# Mutating an antibody Fv against a ParE-like toxin domain

The target was a ParE-like toxin domain-containing protein from Gammaproteobacteria.

Target sequence: MMKLIIQGLDSIPRYLRKKAKKEALQLSRSPESNRRWKKMHSKKGMIRSKINRSYRLVVCCSDIKTGPYFAMSHAEFDRRYS

Starting Fv, numbered sequentially along each chain: VH: QVQLQESGPGLVKPSETLSLTCTVSGGSISNSYHFWGWIRQPPGKGLEWIGSIYSSGITYYNPSLKSRVTISVDTSKNQFSLKMNSMTAADTAVYYCARELLEDDGDGFYEGYFAFEYWGQGTLVTVSS VL: QSALTQPPSVSGAPGQRVAISCTGSSANIGDGNYVHWYQQLPRTAPKLLIYGNDKRPSGVPDRFSGSQSGTSASLVITGLQPEDEADYFCQSYDSNSDSRVFGTGTKVTVL

In silico complex, binder last:
């Protein structure tokens, strides 16, 4: 069983951390069929998922199998990637 | 055991650029998934985070310093560096490099905390004419 | 200089219990943000003492404990010893500044 790396959990509320881990795991195991992850126009080779309206999870496409997956607020996401 | 050591000048003139390097031993920057950070402490005062970097070049900066700070990594030398432009007397501080915590949570994940697990000894940088 | 407020000093006799508060806001401690604690002995680098509110790294004595409630956190030292005389800093992530932020620091004096 392959372990995943998730970074930035401090930047999201505790009650969302299990959901963020689940989103990362689902993509890692089934990248071809996952519809919750979208390509990012502003950063080539990166994809993101909405944990909810306020928080995002981001990963480099080449790192899908192990991560790091980066959790962050929507505001930080916009500052970094928009 | 991972060890970090800061190196660079102890004296910088006003308006000039500070360059510091952190050399990592007992572990590999490129073979770990840790963030690596710079923190400073003016004499007798508190701690201020400057920025952190991951080996791929993904970097986070303290917004109050971002306009004059660059952090970089050289995986072939197992080093990461801090460059800070336009130094003033207010920038006089002990500068630390550090590795951020990555915890094995036992549920198939390594989790990154925004906590600084291993620290260098620190290097005093004085900004003076 | 920081978003997290700590008392400037606390003191206790050997063997006593001292507590250090760390007060923030919903942007940095509330809503489940983790609080970390550091001990800084004189003229040394800080040492990670507590992470994730209440977890101790290997090698940290169990007389150090941490907790978080609401927008505040607390570090408790029981069985206070002379070598515990140091500065203590809390730290968290602040979502308004997108920064790792430290507390103002607390000097612990052993009487």

All structures and binding changes here were computed predictions, not experimental observations.

## CDR-H1 and CDR-H3

The VH Phe35Met mutant was predicted to bind more loosely than the starting Fv, which remained the template. The CDR-H1 phenylalanine had rested against target Gln7 and Phe70, whereas methionine only grazed them. A flexible chain probably filled that space less well than a flat ring.

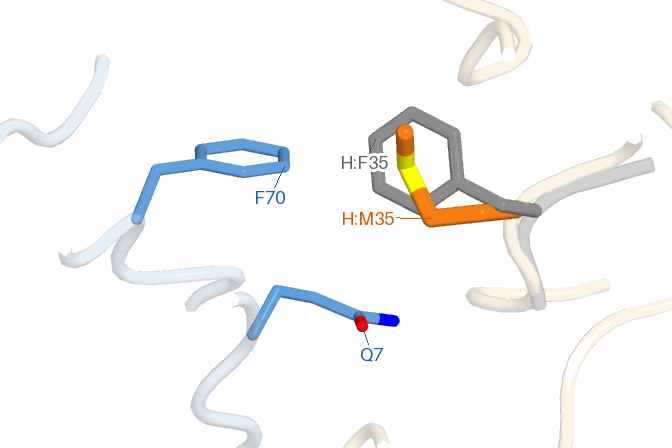
VH Phe35Met near target Gln7 and Phe70, with the old side chain gray, the new one orange and target residues blue. Here and below, any dashes link polar atoms that lie close in one sampled model; a bond that most other predictions lack is treated as absent in the text.

Under VH Tyr33Arg/Phe114Tyr, predicted affinity moved upward, and this became the template. Arginine kept the contact with target Ile5 but lost Pro68 and a backbone hydrogen bond to Gln7. In CDR-H3, VH Tyr114 retained target Gly8 and Asp10, including a backbone hydrogen bond to the latter, but left Ser11. These losses did not explain the gain, and neither mutation could be credited alone.

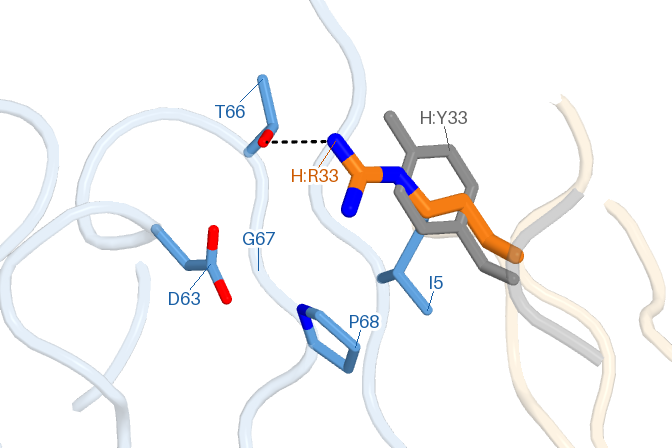
VH Tyr33Arg with target Ile5, Thr66 and Pro68.

## The VL loops

VL Ser97Leu came out as a neutral mutation for predicted binding and was not kept. Neither side chain at this CDR-L3 position touched the target consistently. Hydrogen bonds appeared elsewhere, from VH Arg33 to the target's Thr66 backbone and from VH Glu100 to target Gln7, without apparent benefit.

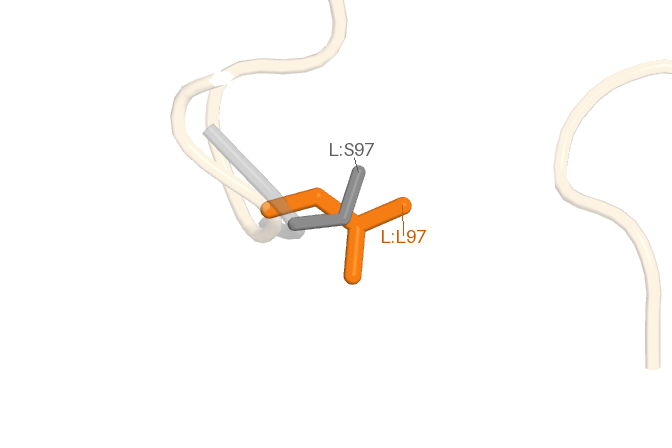
VL Ser97Leu, with no target residue close enough to draw.

The VL Tyr93Phe mutant's predicted affinity sank below the template's. Both rings lay against target Ser11, so the contacts offered no explanation. The missing hydroxyl may have mattered in these polar surroundings.

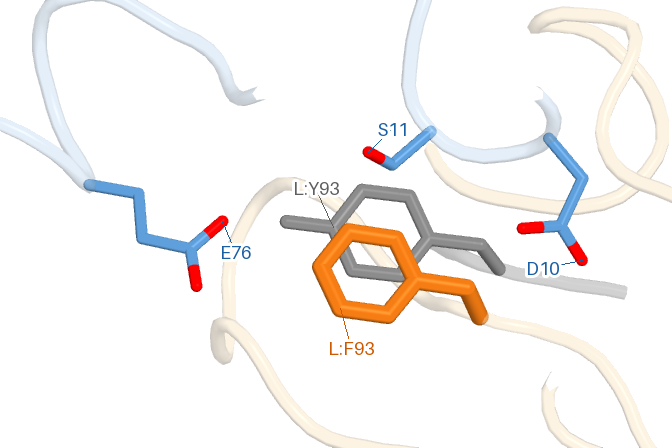
VL Tyr93Phe with target Asp10, Ser11 and Glu76.

With VL Asp31Ala, the Fv was predicted to bind more tightly, and the mutation joined the template. The CDR-L1 aspartate had only brushed target Pro13 and Tyr55, and alanine brushed just Pro13. Nearby, VL Asn33 gained contact with target Ser11. Shedding a charge with no partner may have let the loop settle. The VH Arg33 and Glu100 hydrogen bonds also appeared, but having accompanied a neutral mutation earlier, they were an unlikely cause.

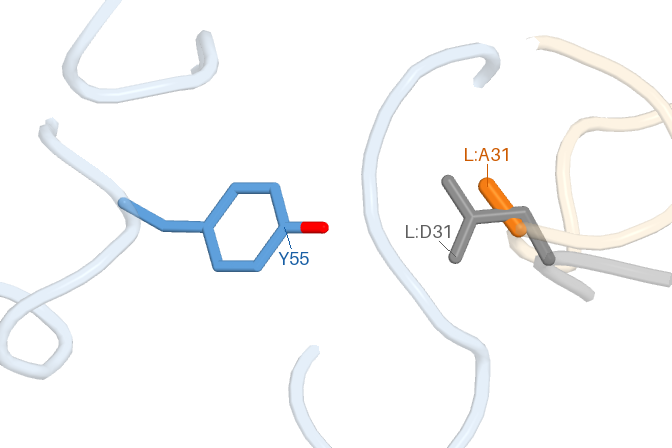
VL Asp31Ala beside target Tyr55.

## Aromatic residues in CDR-H2 and CDR-H3

VH Tyr113Arg moved predicted affinity downward and was dropped. Tyrosine had only skimmed target Gln7 and Asp10, and arginine formed no salt bridge with Asp10. Around it, VH Tyr114 lost its backbone hydrogen bond to target Asp10, VL Asn33 lost target Ser11, and VL Tyr34 lost target Leu9. The ring probably supported the neighboring loops.

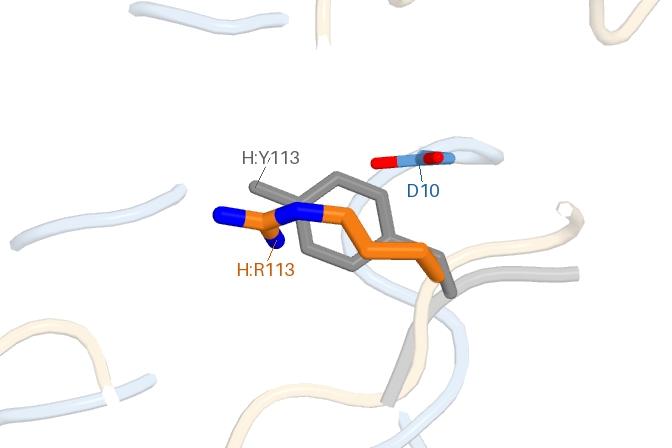
VH Tyr113Arg beside target Asp10.

VH Tyr54Phe/Tyr114Trp amounted to a large downgrade in predicted binding. In CDR-H2, phenylalanine met target Pro68 just as tyrosine had. VH Tyr114 had covered target Gln7, Gly8 and Asp10, but tryptophan kept only Gly8 and lost the backbone hydrogen bond. An oversized ring was the likelier problem, although the pair was not separated.

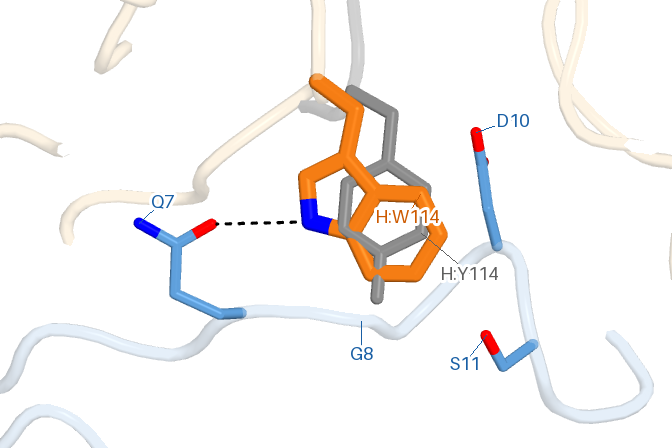
VH Tyr114Trp with target Gln7, Gly8, Asp10 and Ser11.

## CDR-L3 and CDR-H1 at the edges of the site

The VL Asp98Leu mutant's predicted affinity stayed about level, so the template was unchanged. Aspartate had formed a salt bridge with target Arg79 while sitting close to the like-charged Glu76. Leucine lay against Glu76, Arg79 and Arg80 on that helix. Added packing and relief from repulsion may have offset the lost bridge.

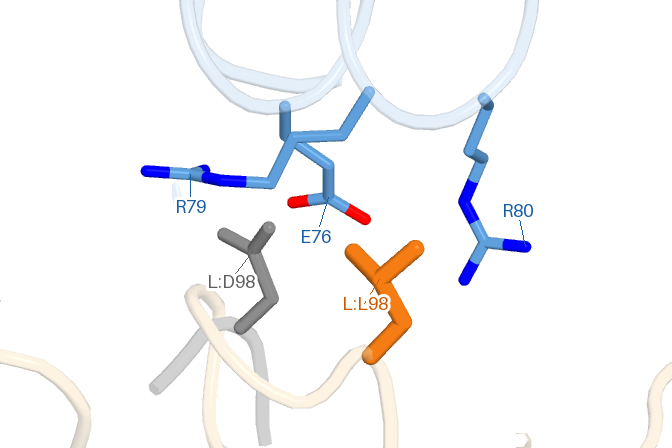
VL Asp98Leu with target Glu76, Arg79 and Arg80.

With VH Arg33Thr, the Fv was predicted to bind much like the template, which kept its arginine. Threonine preserved the contact with target Ile5 but gave up the hydrogen bond to the Thr66 backbone. Neither that bond nor the positive charge seemed essential.

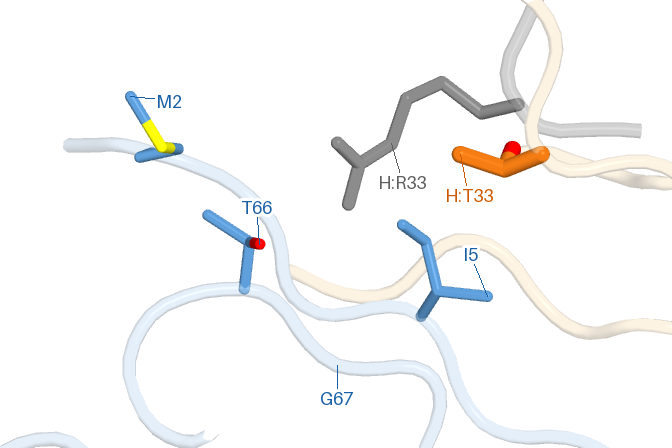
VH Arg33Thr with target Met2, Ile5 and Thr66.

Under VH Arg33Phe/Asp105Trp, predicted affinity fell sharply. Phenylalanine still met target Ile5 and exchanged the Thr66 hydrogen bond for a backbone one to Gln7. In CDR-H3, tryptophan removed the salt bridge to target Lys21 and found no lasting contact instead. Since VH position 33 had tolerated quite different side chains, that bridge was the stronger suspect, though it was not tested alone.

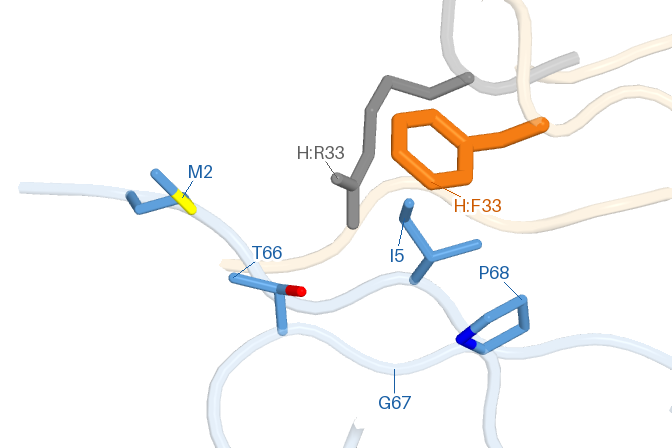
VH Arg33Phe with target Ile5, Thr66 and Pro68.

## CDR-H3 and the neighboring VL loops

VH Tyr113Glu/VL Asp98Pro represented a major downgrade in predicted binding. Glutamate only grazed target Gln7, and proline gave up the Arg79 salt bridge without leucine's packing. The contacts around target Leu9, Asp10 and Ser11 that had vanished with VH Tyr113Arg vanished again. This fitted a supporting role for the tyrosine, although proline could also have distorted CDR-L3.

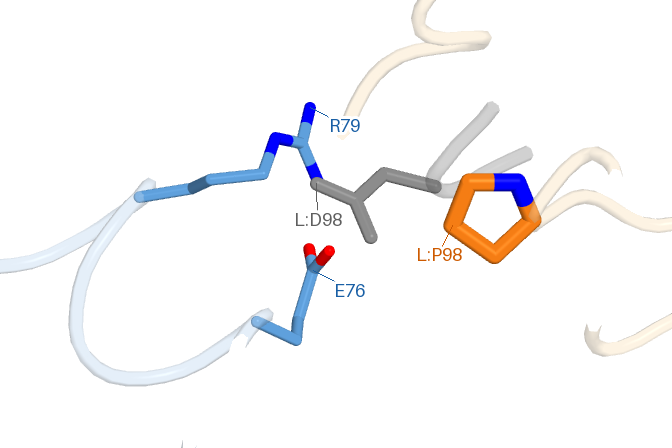
VL Asp98Pro with target Glu76 and Arg79.

The VH Asp104Val/Gly108Ile mutant's predicted affinity dropped below the template's. Valine still touched target Lys3 but could not form aspartate's salt bridge. Isoleucine kept glycine's main-chain hydrogen bond with target Leu4 and reached Leu25, while VH Phe109 lost target Ala24. Either the missing charge or crowding in the loop could have been responsible.

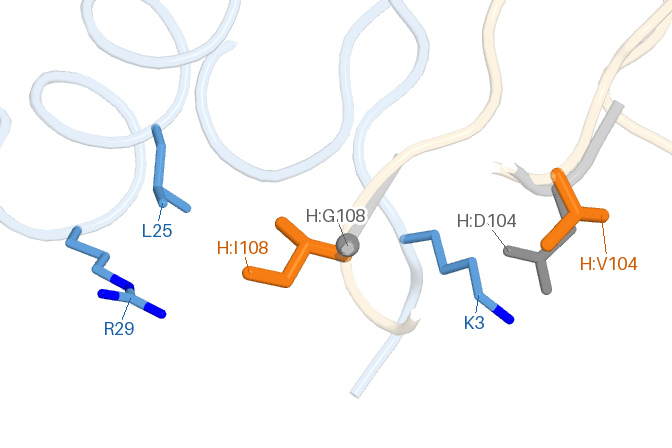
VH Asp104Val/Gly108Ile with target Lys3, Leu25 and Arg29.

With VL Tyr34Leu/Asp98Phe, the Fv was predicted to bind about as well as the template, and neither mutation was kept. Leucine retained contact with target Asp10 and Arg17 and the main-chain bond to Asp10, but lost Leu9 and the hydrogen bond to Arg17. Phenylalanine traded the Arg79 salt bridge for packing against target Ala75, Glu76 and Arg79. Both changes may have been harmless, or they may have canceled out.

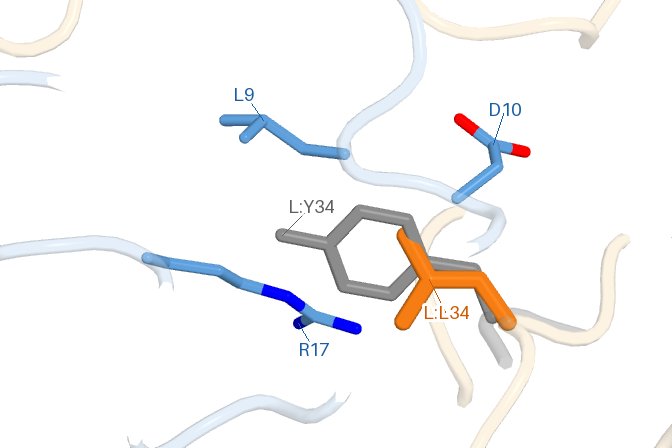
VL Tyr34Leu with target Leu9, Asp10 and Arg17.

Under VL Asn33Thr/Asp98Asn, predicted affinity declined. VL Asn33 had lain against target Asp10 and Ser11, and VL Asp98 had paired with target Arg79, but neither replacement held a consistent contact. Unlike leucine or phenylalanine, asparagine offered no packing in return for the salt bridge. Either loss could have contributed.

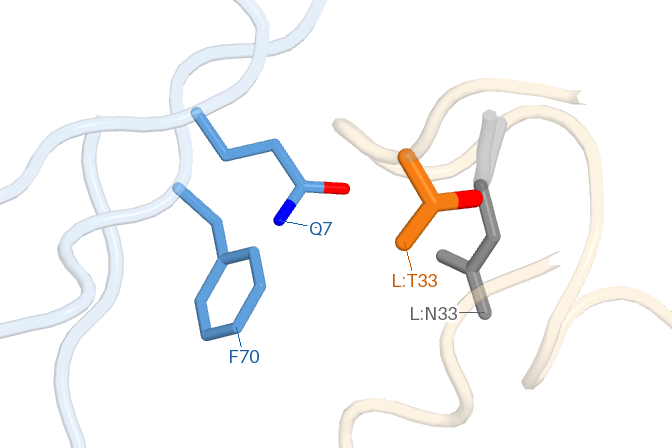
VL Asn33Thr with target Gln7 and Phe70, the old binder overlaid on the new pose.

## The VH loops along the target's N-terminal strand

VH Phe109Trp/Tyr114Gln was a steep downgrade for predicted binding. Tryptophan kept phenylalanine's contacts with target Leu4, Ile6, Lys21 and Ala24 and added Ile5. Glutamine, however, lost tyrosine's hold on target Gln7 and Gly8 and hardly reached Asp10, while VL Asn33 came away from target Asp10 and Ser11. The contacts pointed to VH position 114, without clearing the tryptophan.

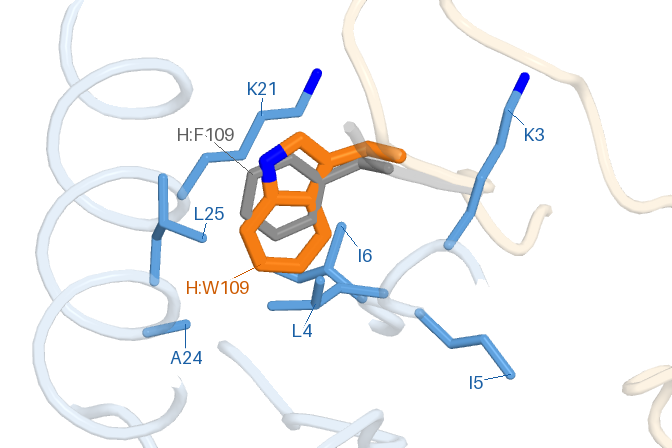
VH Phe109Trp with target Leu4, Ile5, Ile6, Lys21 and Ala24.

The VH Tyr114Gly mutant's predicted affinity fell below the template's. Glycine abandoned target Gln7 and Gly8, lost the backbone hydrogen bond to Asp10, and left contacts in CDR-H1 and CDR-H2 rearranged. Together with the tryptophan and glutamine mutants, this suggested that a single six-membered ring fitted best.

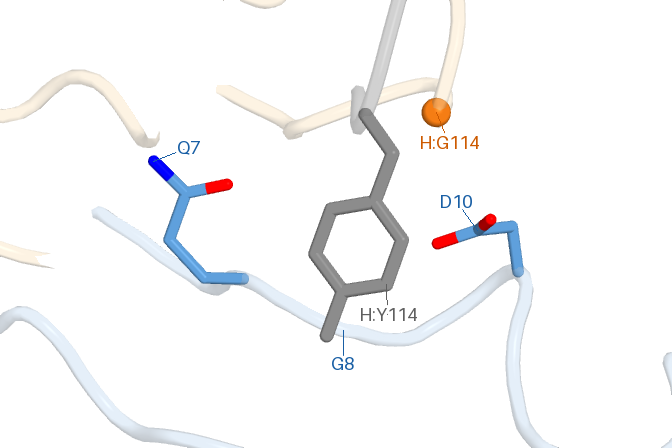
VH Tyr114Gly with target Gln7, Gly8 and Asp10.

With VH Phe109Glu, the Fv was predicted to bind more loosely. Glutamate still touched target Leu4 and Lys21 but lost Ile6 and Ala24, and it formed no salt bridge with the lysine. This largely nonpolar patch between strand and helix probably made a poor home for a charge.

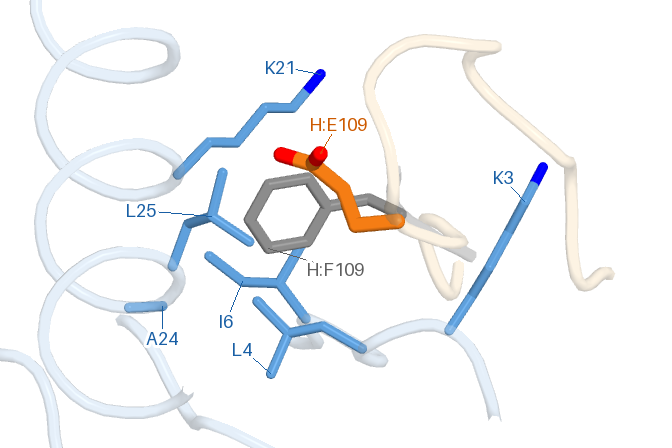
VH Phe109Glu with target Leu4, Ile6, Lys21 and Ala24.

Under VH Tyr60Phe/Gly112Val, predicted affinity rose, and this became the template. In CDR-H2, phenylalanine kept tyrosine's contacts with target Phe70 and Arg80. Valine preserved glycine's main-chain hydrogen bond with target Ile6 and added contact with Gln7, while VH Asp107 came to rest against target Lys21. Valine favors strand conformations and may have steadied the pairing, but the two mutations were not tested apart.

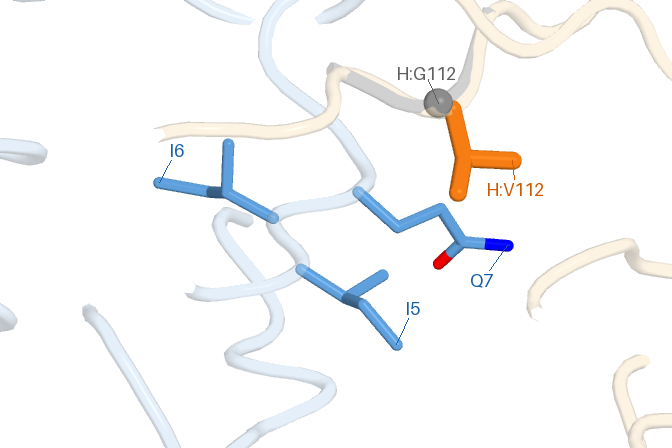
VH Gly112Val with target Ile5, Ile6 and Gln7.

## What the predictions favored for this target

The best design carried VH Tyr33Arg/Tyr60Phe/Gly112Val/Phe114Tyr and VL Asp31Ala. It was predicted to bind far better than the starting Fv, with a confidently modeled interface.

Final Fv: VH: QVQLQESGPGLVKPSETLSLTCTVSGGSISNSRHFWGWIRQPPGKGLEWIGSIYSSGITFYNPSLKSRVTISVDTSKNQFSLKMNSMTAADTAVYYCARELLEDDGDGFYEVYYAFEYWGQGTLVTVSS VL: QSALTQPPSVSGAPGQRVAISCTGSSANIGAGNYVHWYQQLPRTAPKLLIYGNDKRPSGVPDRFSGSQSGTSASLVITGLQPEDEADYFCQSYDSNSDSRVFGTGTKVTVL

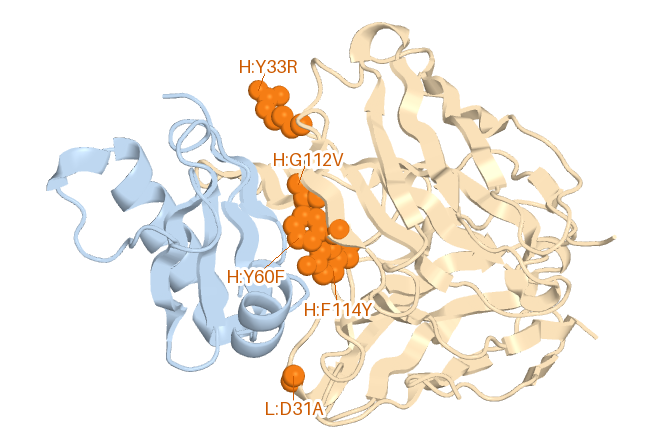
The final complex, with the target pale blue, the binder pale orange and side chains that differ from the start as orange spheres.

CDR-H3 formed the core, with VH Gly108, Tyr110 and Val112 pairing main chain to main chain with target Leu4 and Ile6. Around it, the predictions favored aromatic rings: VH Phe109 against target Leu4, Ile6 and Ala24, VH Phe35 against target Gln7 and Phe70, and VH Tyr114 over target Gly8 and Asp10. Tyrosine was also preferred at VH 113 and VL 93, despite modest direct contact.

Acidic residues appeared useful facing the target's lysines, VH Asp104 at Lys3 and VH Asp105 and Asp107 at Lys21, though this evidence came from paired mutations and modeled contacts. At VL 31, where aspartate had no partner, alanine did better. VL 98 accepted either a salt bridge or hydrophobic packing at target Arg79, and VH 33 and VL 97 tolerated substitution.

The predictions argued against a charge at VH 109 or 113, methionine at VH 35, a much larger or non-aromatic residue at VH 114, and giving up a salt bridge without gaining packing in its place.